Substitutions in a minibinder against dTDP-4-dehydrorhamnose 3,5-epimerase

The target is dTDP-4-dehydrorhamnose 3,5-epimerase from Candidatus Spechtbacteria.

Target sequence: MKSYQEIDTPINGVKILLNKVASDNRGHFLDLAETDNPLFKDVKHLHASIATTKHIARGEHYHYKLTENFYVLNGTSLFIMHDFNEDSPTYGKTYALILGDGKEKPNTNLETYYIGEGQLAQISISPKIYHAFWPLTDDDAVIFVTGNTGYDAQDYGKPKIEEIPGAVEILKQHGIT

Starting binder: SKVFILESENGIIYVVVGKRIIRFPTEKSTGSKPLSEEAKDALFDAKTEEEARQALRDAGIKV

In silico complex, binder last:
Amino acid sequence: MKSYQEIDTPINGVKILLNKVASDNRGHFLDLAETDNPLFKDVKHLHASIATTKHIARGEHYHYKLTENFYVLNGTSLFIMHDFNEDSPTYGKTYALILGDGKEKPNTNLETYYIGEGQLAQISISPKIYHAFWPLTDDDAVIFVTGNTGYDAQDYGKPKIEEIPGAVEILKQHGIT
Amino acid sequence: SKVFILESENGIIYVVVGKRIIRFPTEKSTGSKPLSEEAKDALFDAKTEEEARQALRDAGIKV
Repeated sequence: MKSYQEIDTPINGVKILLNKVASDNRGHFLDLAETDNPLFKDVKHLHASIATTKHIARGEHYHYKLTENFYVLNGTSLFIMHDFNEDSPTYGKTYALILGDGKEKPNTNLETYYIGEGQLAQISISPKIYHAFWPLTDDDAVIFVTGNTGYDAQDYGKPKIEEIPGAVEILKQHGIT
Repeated sequence: SKVFILESENGIIYVVVGKRIIRFPTEKSTGSKPLSEEAKDALFDAKTEEEARQALRDAGIKV
């Protein structure tokens, strides 16, 4: 029995994994050092993205080699992704979703995953997938990021948000200008 | 909400956010043992980073 459920997205290089967590009256405990989730076999780096101001953009790039995993641990954040991989069957597709802690739920038509059902959502993002994320709420947006390669300053593509079909409209629909 | 991010000498990152505790491995991670129930209790109860560090130290984890 797996410790996670995998969910396909409209972008071939993007997966959502719902990691099972041990929950009791104290809270939630997730031991990724002991998981059978295969995405942790090759973790080479990790960092935290902590934003204290909503609507501040984070990410805004793709990688040529790095696969990253994102975990929203506090707050609510909008993610916009776009497939720049010309070899992908979903090349040119834009996909957006919301991950959050469930304390404030935006009025939205986007797919949304909230903590509080014994699971923690993880977004796995493959190379050449543009990704950017914005806090939607005033509480601290805590996002943990892991990656399967070390830092490489040459591993970045940085298209502007205006190059991402549909992104500006999605942002406006969520109060971000 | 409390946010503590603590790296142990054996390369495990302990993240405490609100009522959530996550153990993240790194490339340096070797032979780490799961947290005892006593260590989990202390981490869930920690109100400061210093209290979280002490909870890990009491469990034999150098942070």

All structures and binding effects described here are computed predictions, not measurements.

1. The first candidate is V17F/T26I. Binder strand residue V17 rests against target L73, while loop residue T26 grazes target V43 and L46. With these substitutions, predicted association deteriorates sharply. No reliable pose emerges, so crowding by phenylalanine is only a guess. The starting design remains the incumbent.

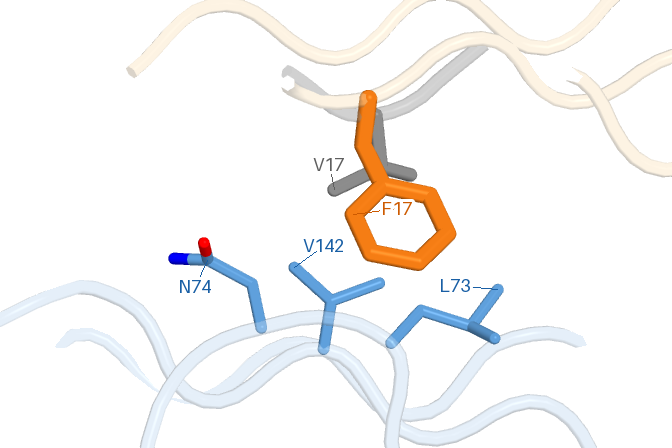
V17F laid onto the earlier pose near target L73, N74 and V142, with the old side chain gray, the new one orange and target residues blue. Throughout, dashed lines are the polar contacts of just the one model drawn; some don't hold up in repeat predictions, and the text doesn't count them.

2. In P25R/F44M, strand residue P25 lies against target L32 and A33, and helix residue F44 covers target R26, G27 and H28. The change seems to hurt predicted binding. R25 gains a salt bridge to target E34 and a hydrogen bond to A33's backbone but leaves L32, and M44 leaves H28. The polar gains may not repay the lost packing.

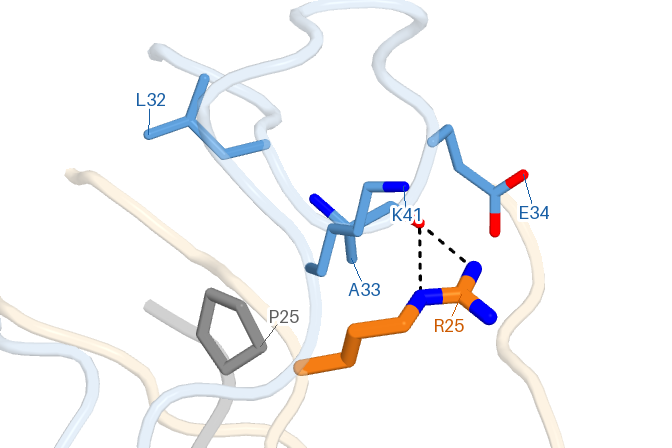
P25R with target L32, A33, E34 and K41.

3. S1V/F44M pairs the same helix substitution with one at terminal S1, which only brushes target N74. The modelled complex shows essentially unchanged binding, and the incumbent stays. V1 meets target N74 and D140, hydrogen-bonding to D140 through its backbone, while M44 again misses H28. Unless these effects cancel, P25R is the likelier culprit in the previous candidate.

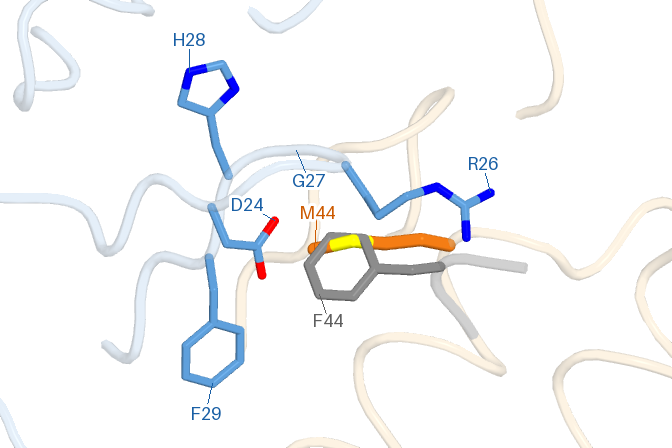
F44M with target D24, R26, G27, H28 and F29.

4. Next is R23I/F44Q. Binder R23 pairs its backbone with target L30, L32 and A33, lies against F29 and forms a salt bridge with D31; F44 covers target R26 through H28. The pair appears to compromise predicted binding. I23 loses the salt bridge and A33, and Q44 hardly reaches the target. Either loss could account for the decline.

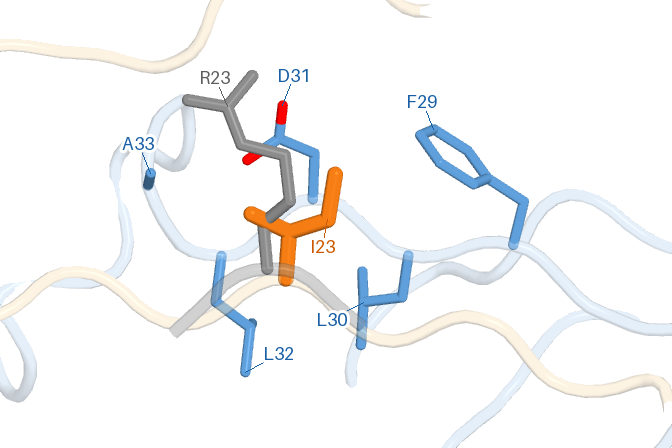
R23I with target F29, L30, D31, L32 and A33.

5. F24M/F44Y alters the helix aromatic again, along with strand residue F24, which sits among target L32, F40, Y71 and F144. Predicted association improves, making this the incumbent. M24 keeps those neighbors and reaches target T146, perhaps because its flexible chain fits the hydrophobic pocket better. Y44 keeps the ring contacts and adds a hydrogen bond to target H28's backbone. Their contributions cannot be separated.

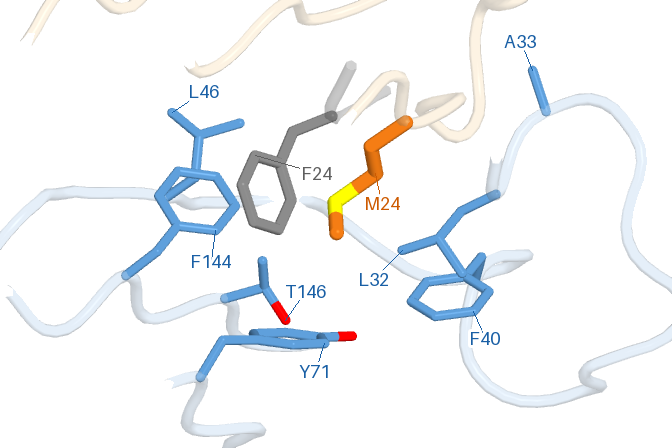
F24M with target L32, A33, F40, L46, Y71, F144 and T146.

6. S1M/P34S changes two loop residues. In the incumbent, S1 hydrogen-bonds to target N74 and D140, while P34 has no lasting target contact. The change seems to help predicted binding, and both substitutions are carried forward. M1 trades its hydrogen bonds for packing against N74, and S34 offers a hydroxyl to target D31. Either new contact might supply the gain.

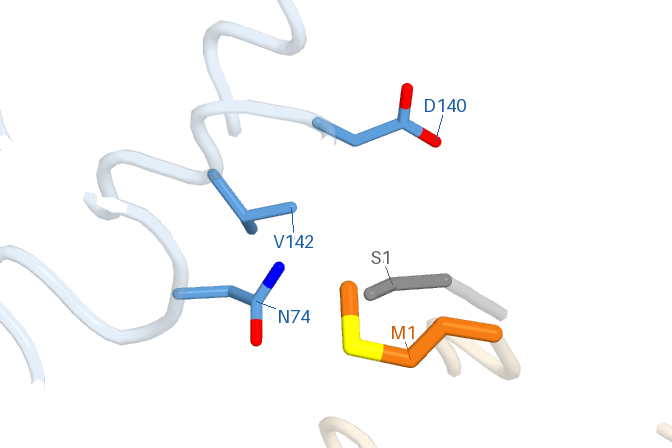
S1M with target N74, D140 and V142.

7. K40M replaces a helix lysine that leans on target F29, close to the like-charged target R26. The modelled complex shows severely impaired binding. M40 still touches F29, although binder Y44 slips off target H28. Removing a repulsion might be expected to help, and the contacts do not explain so large a loss.

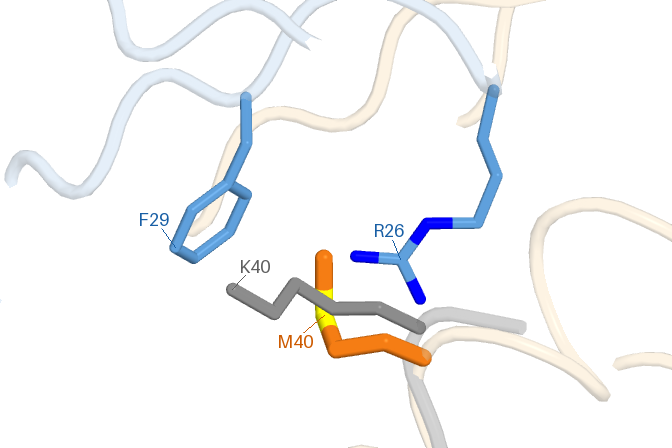
K40M with target R26 and F29.

8. In V17W/D41Q, V17 touches target L73 and V142, and helix residue D41 forms a salt bridge with target R26. The pair appears to compromise predicted binding heavily. Q41 retains only a hydrogen bond to R26. W17 keeps valine's neighbors, but binder M1, V3 and I5 lose their hold on target N74, I50 and F144. The bulky ring may lever the sheet away, though the lost charge could also matter.

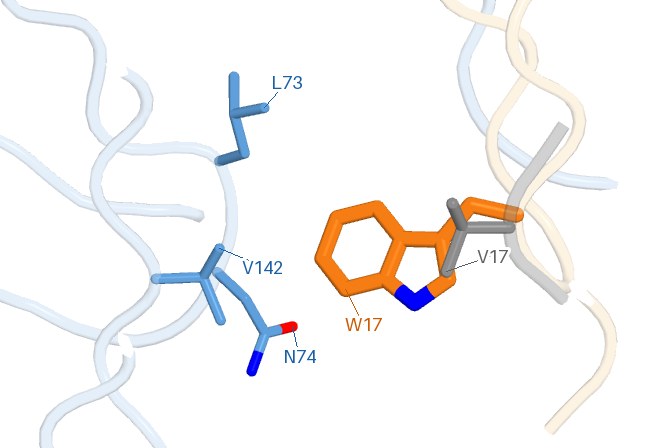
V17W near target L73, N74 and V142, with the old binder laid onto the new pose.

9. P25A tests the proline alone, which now contacts target L32, A33 and F40. Predicted association deteriorates. Alanine reaches only A33. Since arginine here also lost L32, the proline ring probably supplies useful hydrophobic contact, and it may steady the strand as well.

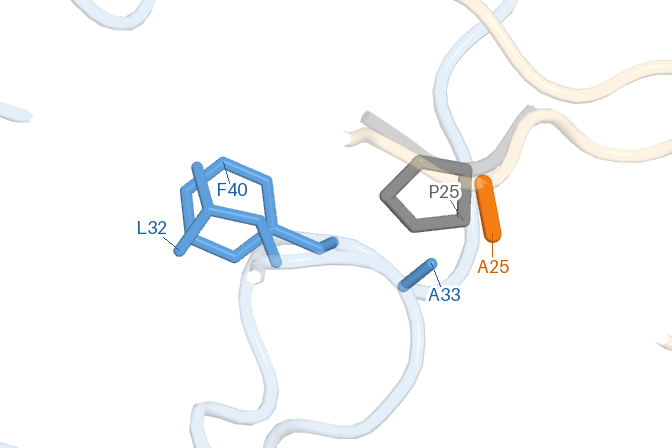
P25A with target L32, A33 and F40.

10. R20L replaces a strand arginine that lies against target H28 and I115 and hydrogen-bonds to L73's backbone. The change seems to help predicted binding and joins the incumbent. L20 gives up the hydrogen bond and nestles among target H28, L73 and L120. This largely nonpolar patch likely suits leucine better than a charge that is costly to strip of water.

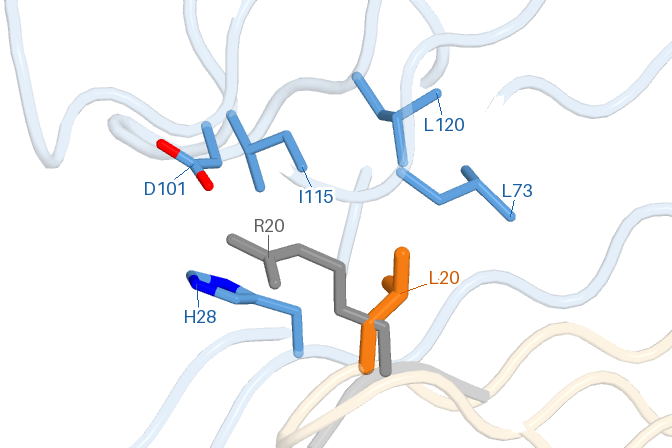
R20L with target H28, L73, D101, I115 and L120.

11. R23M/E37S replaces two salt-bridging residues: R23 pairs with target D31, and helix residue E37 with target R26. The modelled complex shows greatly impaired binding. M23 preserves the backbone pairing without the bridge, S37 makes no persistent contact, and binder S34 loses its bond to D31. Lost charge pairing is the likely cause, though neither site can be singled out.

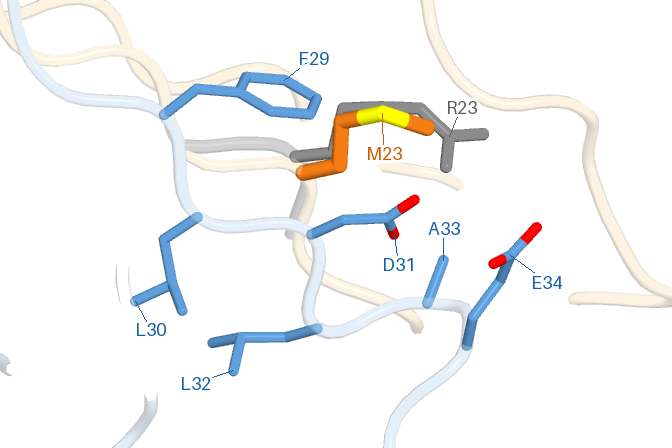
R23M with target F29, L30, D31, L32, A33 and E34.

12. In T26I/E27F, T26 skims target V43 and L46, while loop residue E27 has a backbone bond to V43 and a salt bridge to target K44. The pair appears to compromise predicted binding. I26 makes no closer contact. F27 keeps the backbone bond and touches K44 but cannot pair with its charge, which plausibly explains the decline.

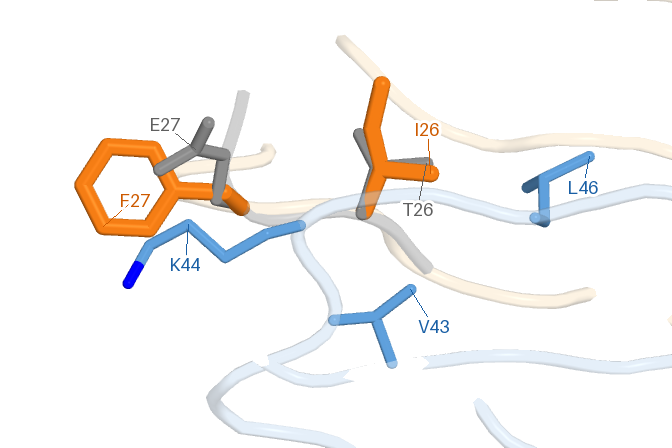
E27F and T26I with target V43, K44 and L46.

13. I21L alters a strand residue whose backbone pairs with target H28 and L30 and whose side chain meets F29. Predicted association seems to hold, and the incumbent keeps isoleucine. L21 loses F29 but retains the hydrogen bonds, suggesting that the backbone does most of the work here.

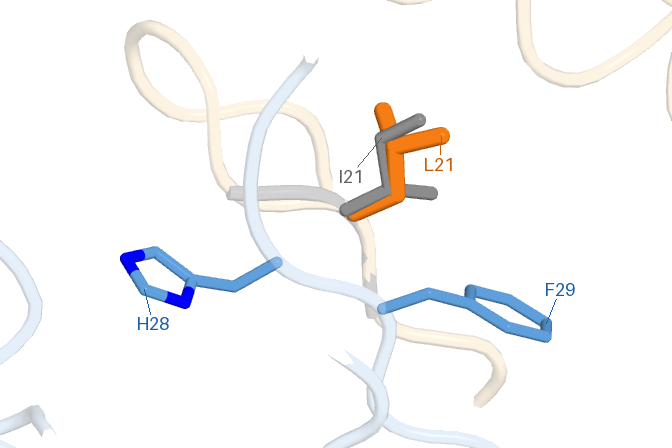
I21L with target H28 and F29.

14. E27A/K40I revisits E27, the partner of target K44, and K40, which rests on target F29. The change seems to hurt predicted binding. A27 keeps its backbone bond but loses the salt bridge, and I40 still touches F29. The decline fits a role for both charges, though it is smaller than with K40M alone, which the contacts do not clearly explain.

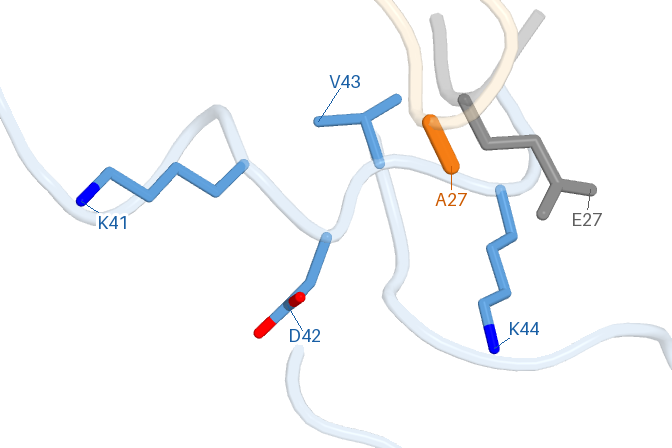
E27A with target K41, D42, V43 and K44.

15. In L20K/S34P, L20 sits among target H28, L73 and L120, and S34 hydrogen-bonds to target D31. The modelled complex shows impaired binding. K20 behaves much like the original arginine, bonding to L73's backbone and leaving L120, while P34 loses the D31 bond. This fits a nonpolar preference at position 20, though the proline may share the blame.

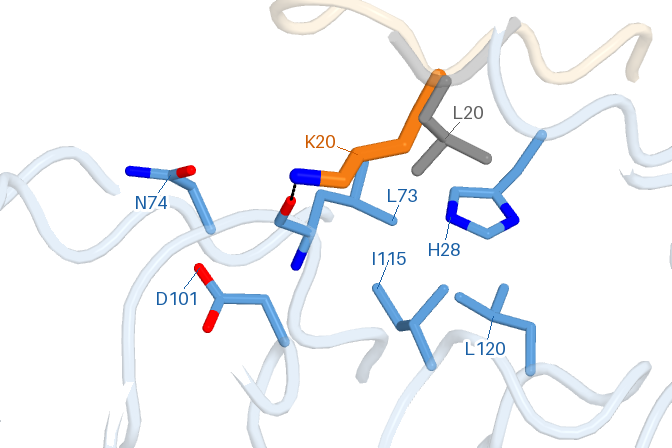
L20K with target H28, L73, N74, D101, I115 and L120.

16. V17I/R23E changes the valine against target L73 and V142 and the arginine paired with target D31. The pair appears to compromise predicted binding severely. The model finds no dependable pose, so new contacts are unknown. Glutamate would plausibly repel D31, and even isoleucine might crowd position 17.

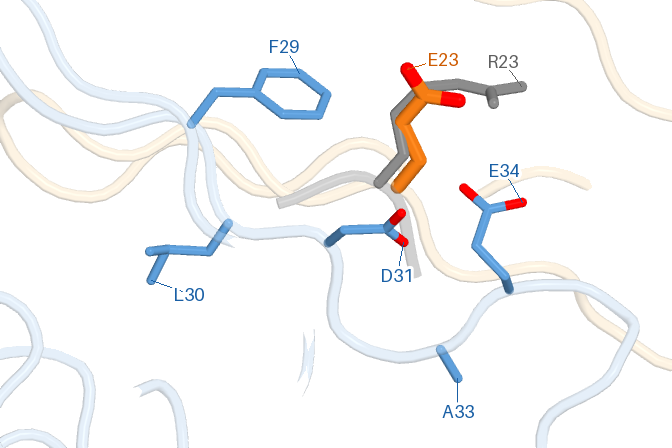
R23E with target F29, L30, D31, A33 and E34.

17. In E37P/Y44F, E37 holds target R26 through a salt bridge and a backbone bond, while Y44 hydrogen-bonds to target H28's backbone. Predicted association deteriorates sharply. P37 loses steady contact with the target and may disturb the helix. F44 covers R26 through H28 but lacks the hydroxyl. Both losses probably loosen the helix's grip.

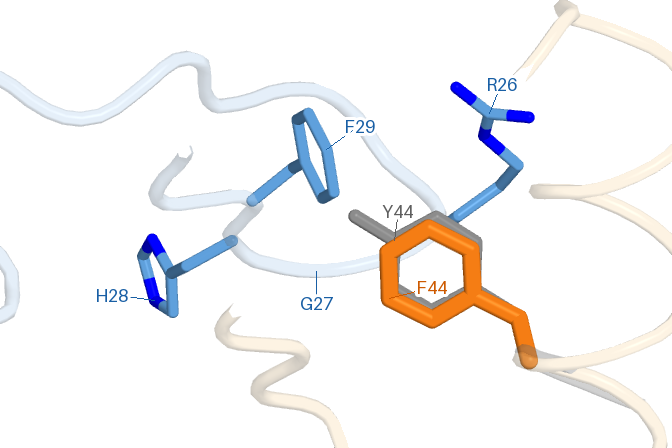
Y44F with target R26, G27, H28 and F29.

18. I12M/R23W changes strand residue I12, which scarcely reaches target A33, and R23, the partner of target D31. The change seems to hurt predicted binding badly. M12 now lies against A33 and W23 keeps the backbone pairing, but the salt bridge disappears, as do the contacts of binder S34 with D31 and binder M24 with target Y71. Tryptophan's bulk and missing charge are plausible causes, though its effect is not isolated.

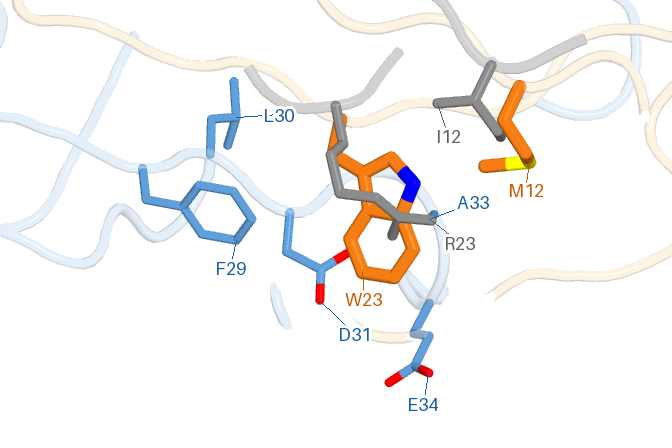
R23W and I12M with target F29, L30, D31, A33 and E34.

The best design overall is candidate 10, carrying S1M/R20L/F24M/P34S/F44Y. It is predicted to bind far better than the starting design, with a confidently modelled interface.

Final binder: MKVFILESENGIIYVVVGKLIIRMPTEKSTGSKSLSEEAKDALYDAKTEEEARQALRDAGIKV

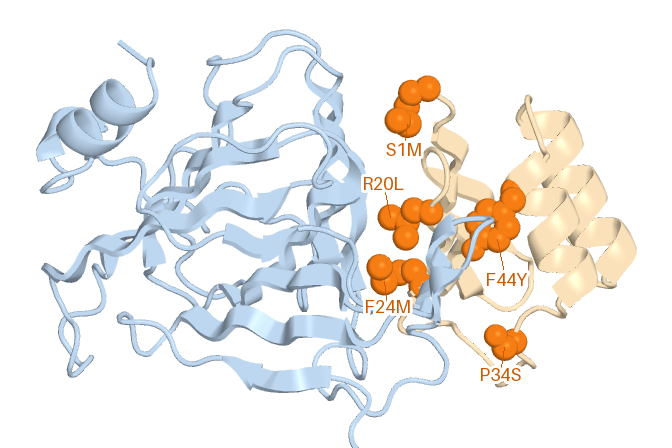
The final complex, with the target pale blue, the binder pale orange and side chains that differ from the start as orange spheres.

The predictions favor a binder whose residues 19 to 23 pair as a strand with target H28 through A33, backed by nonpolar side chains. These include leucine at 20 against target L73 and L120, proline at 25 against target L32 and F40, and probably methionine at 24 in the pocket lined by target Y71 and F144. Binder V3, I5, I13, V15 and I22 extend this hydrophobic face but go untested. Position 21 accepts isoleucine or leucine.

Around that core, the predictions favor complementary charges: binder R23 for target D31, E27 for target K44, and E37 and D41 for target R26. Hydroxyls at binder S34 and Y44 add hydrogen bonds to target D31 and H28, and M1 rests against target N74. Most of this evidence comes from paired substitutions, so individual roles remain inferences. The changes to avoid, on these predictions, are enlarging V17, removing those salt bridges, placing a positive charge at 20, shrinking P25, and making K40 nonpolar, however unfavorable its charge looks beside target R26.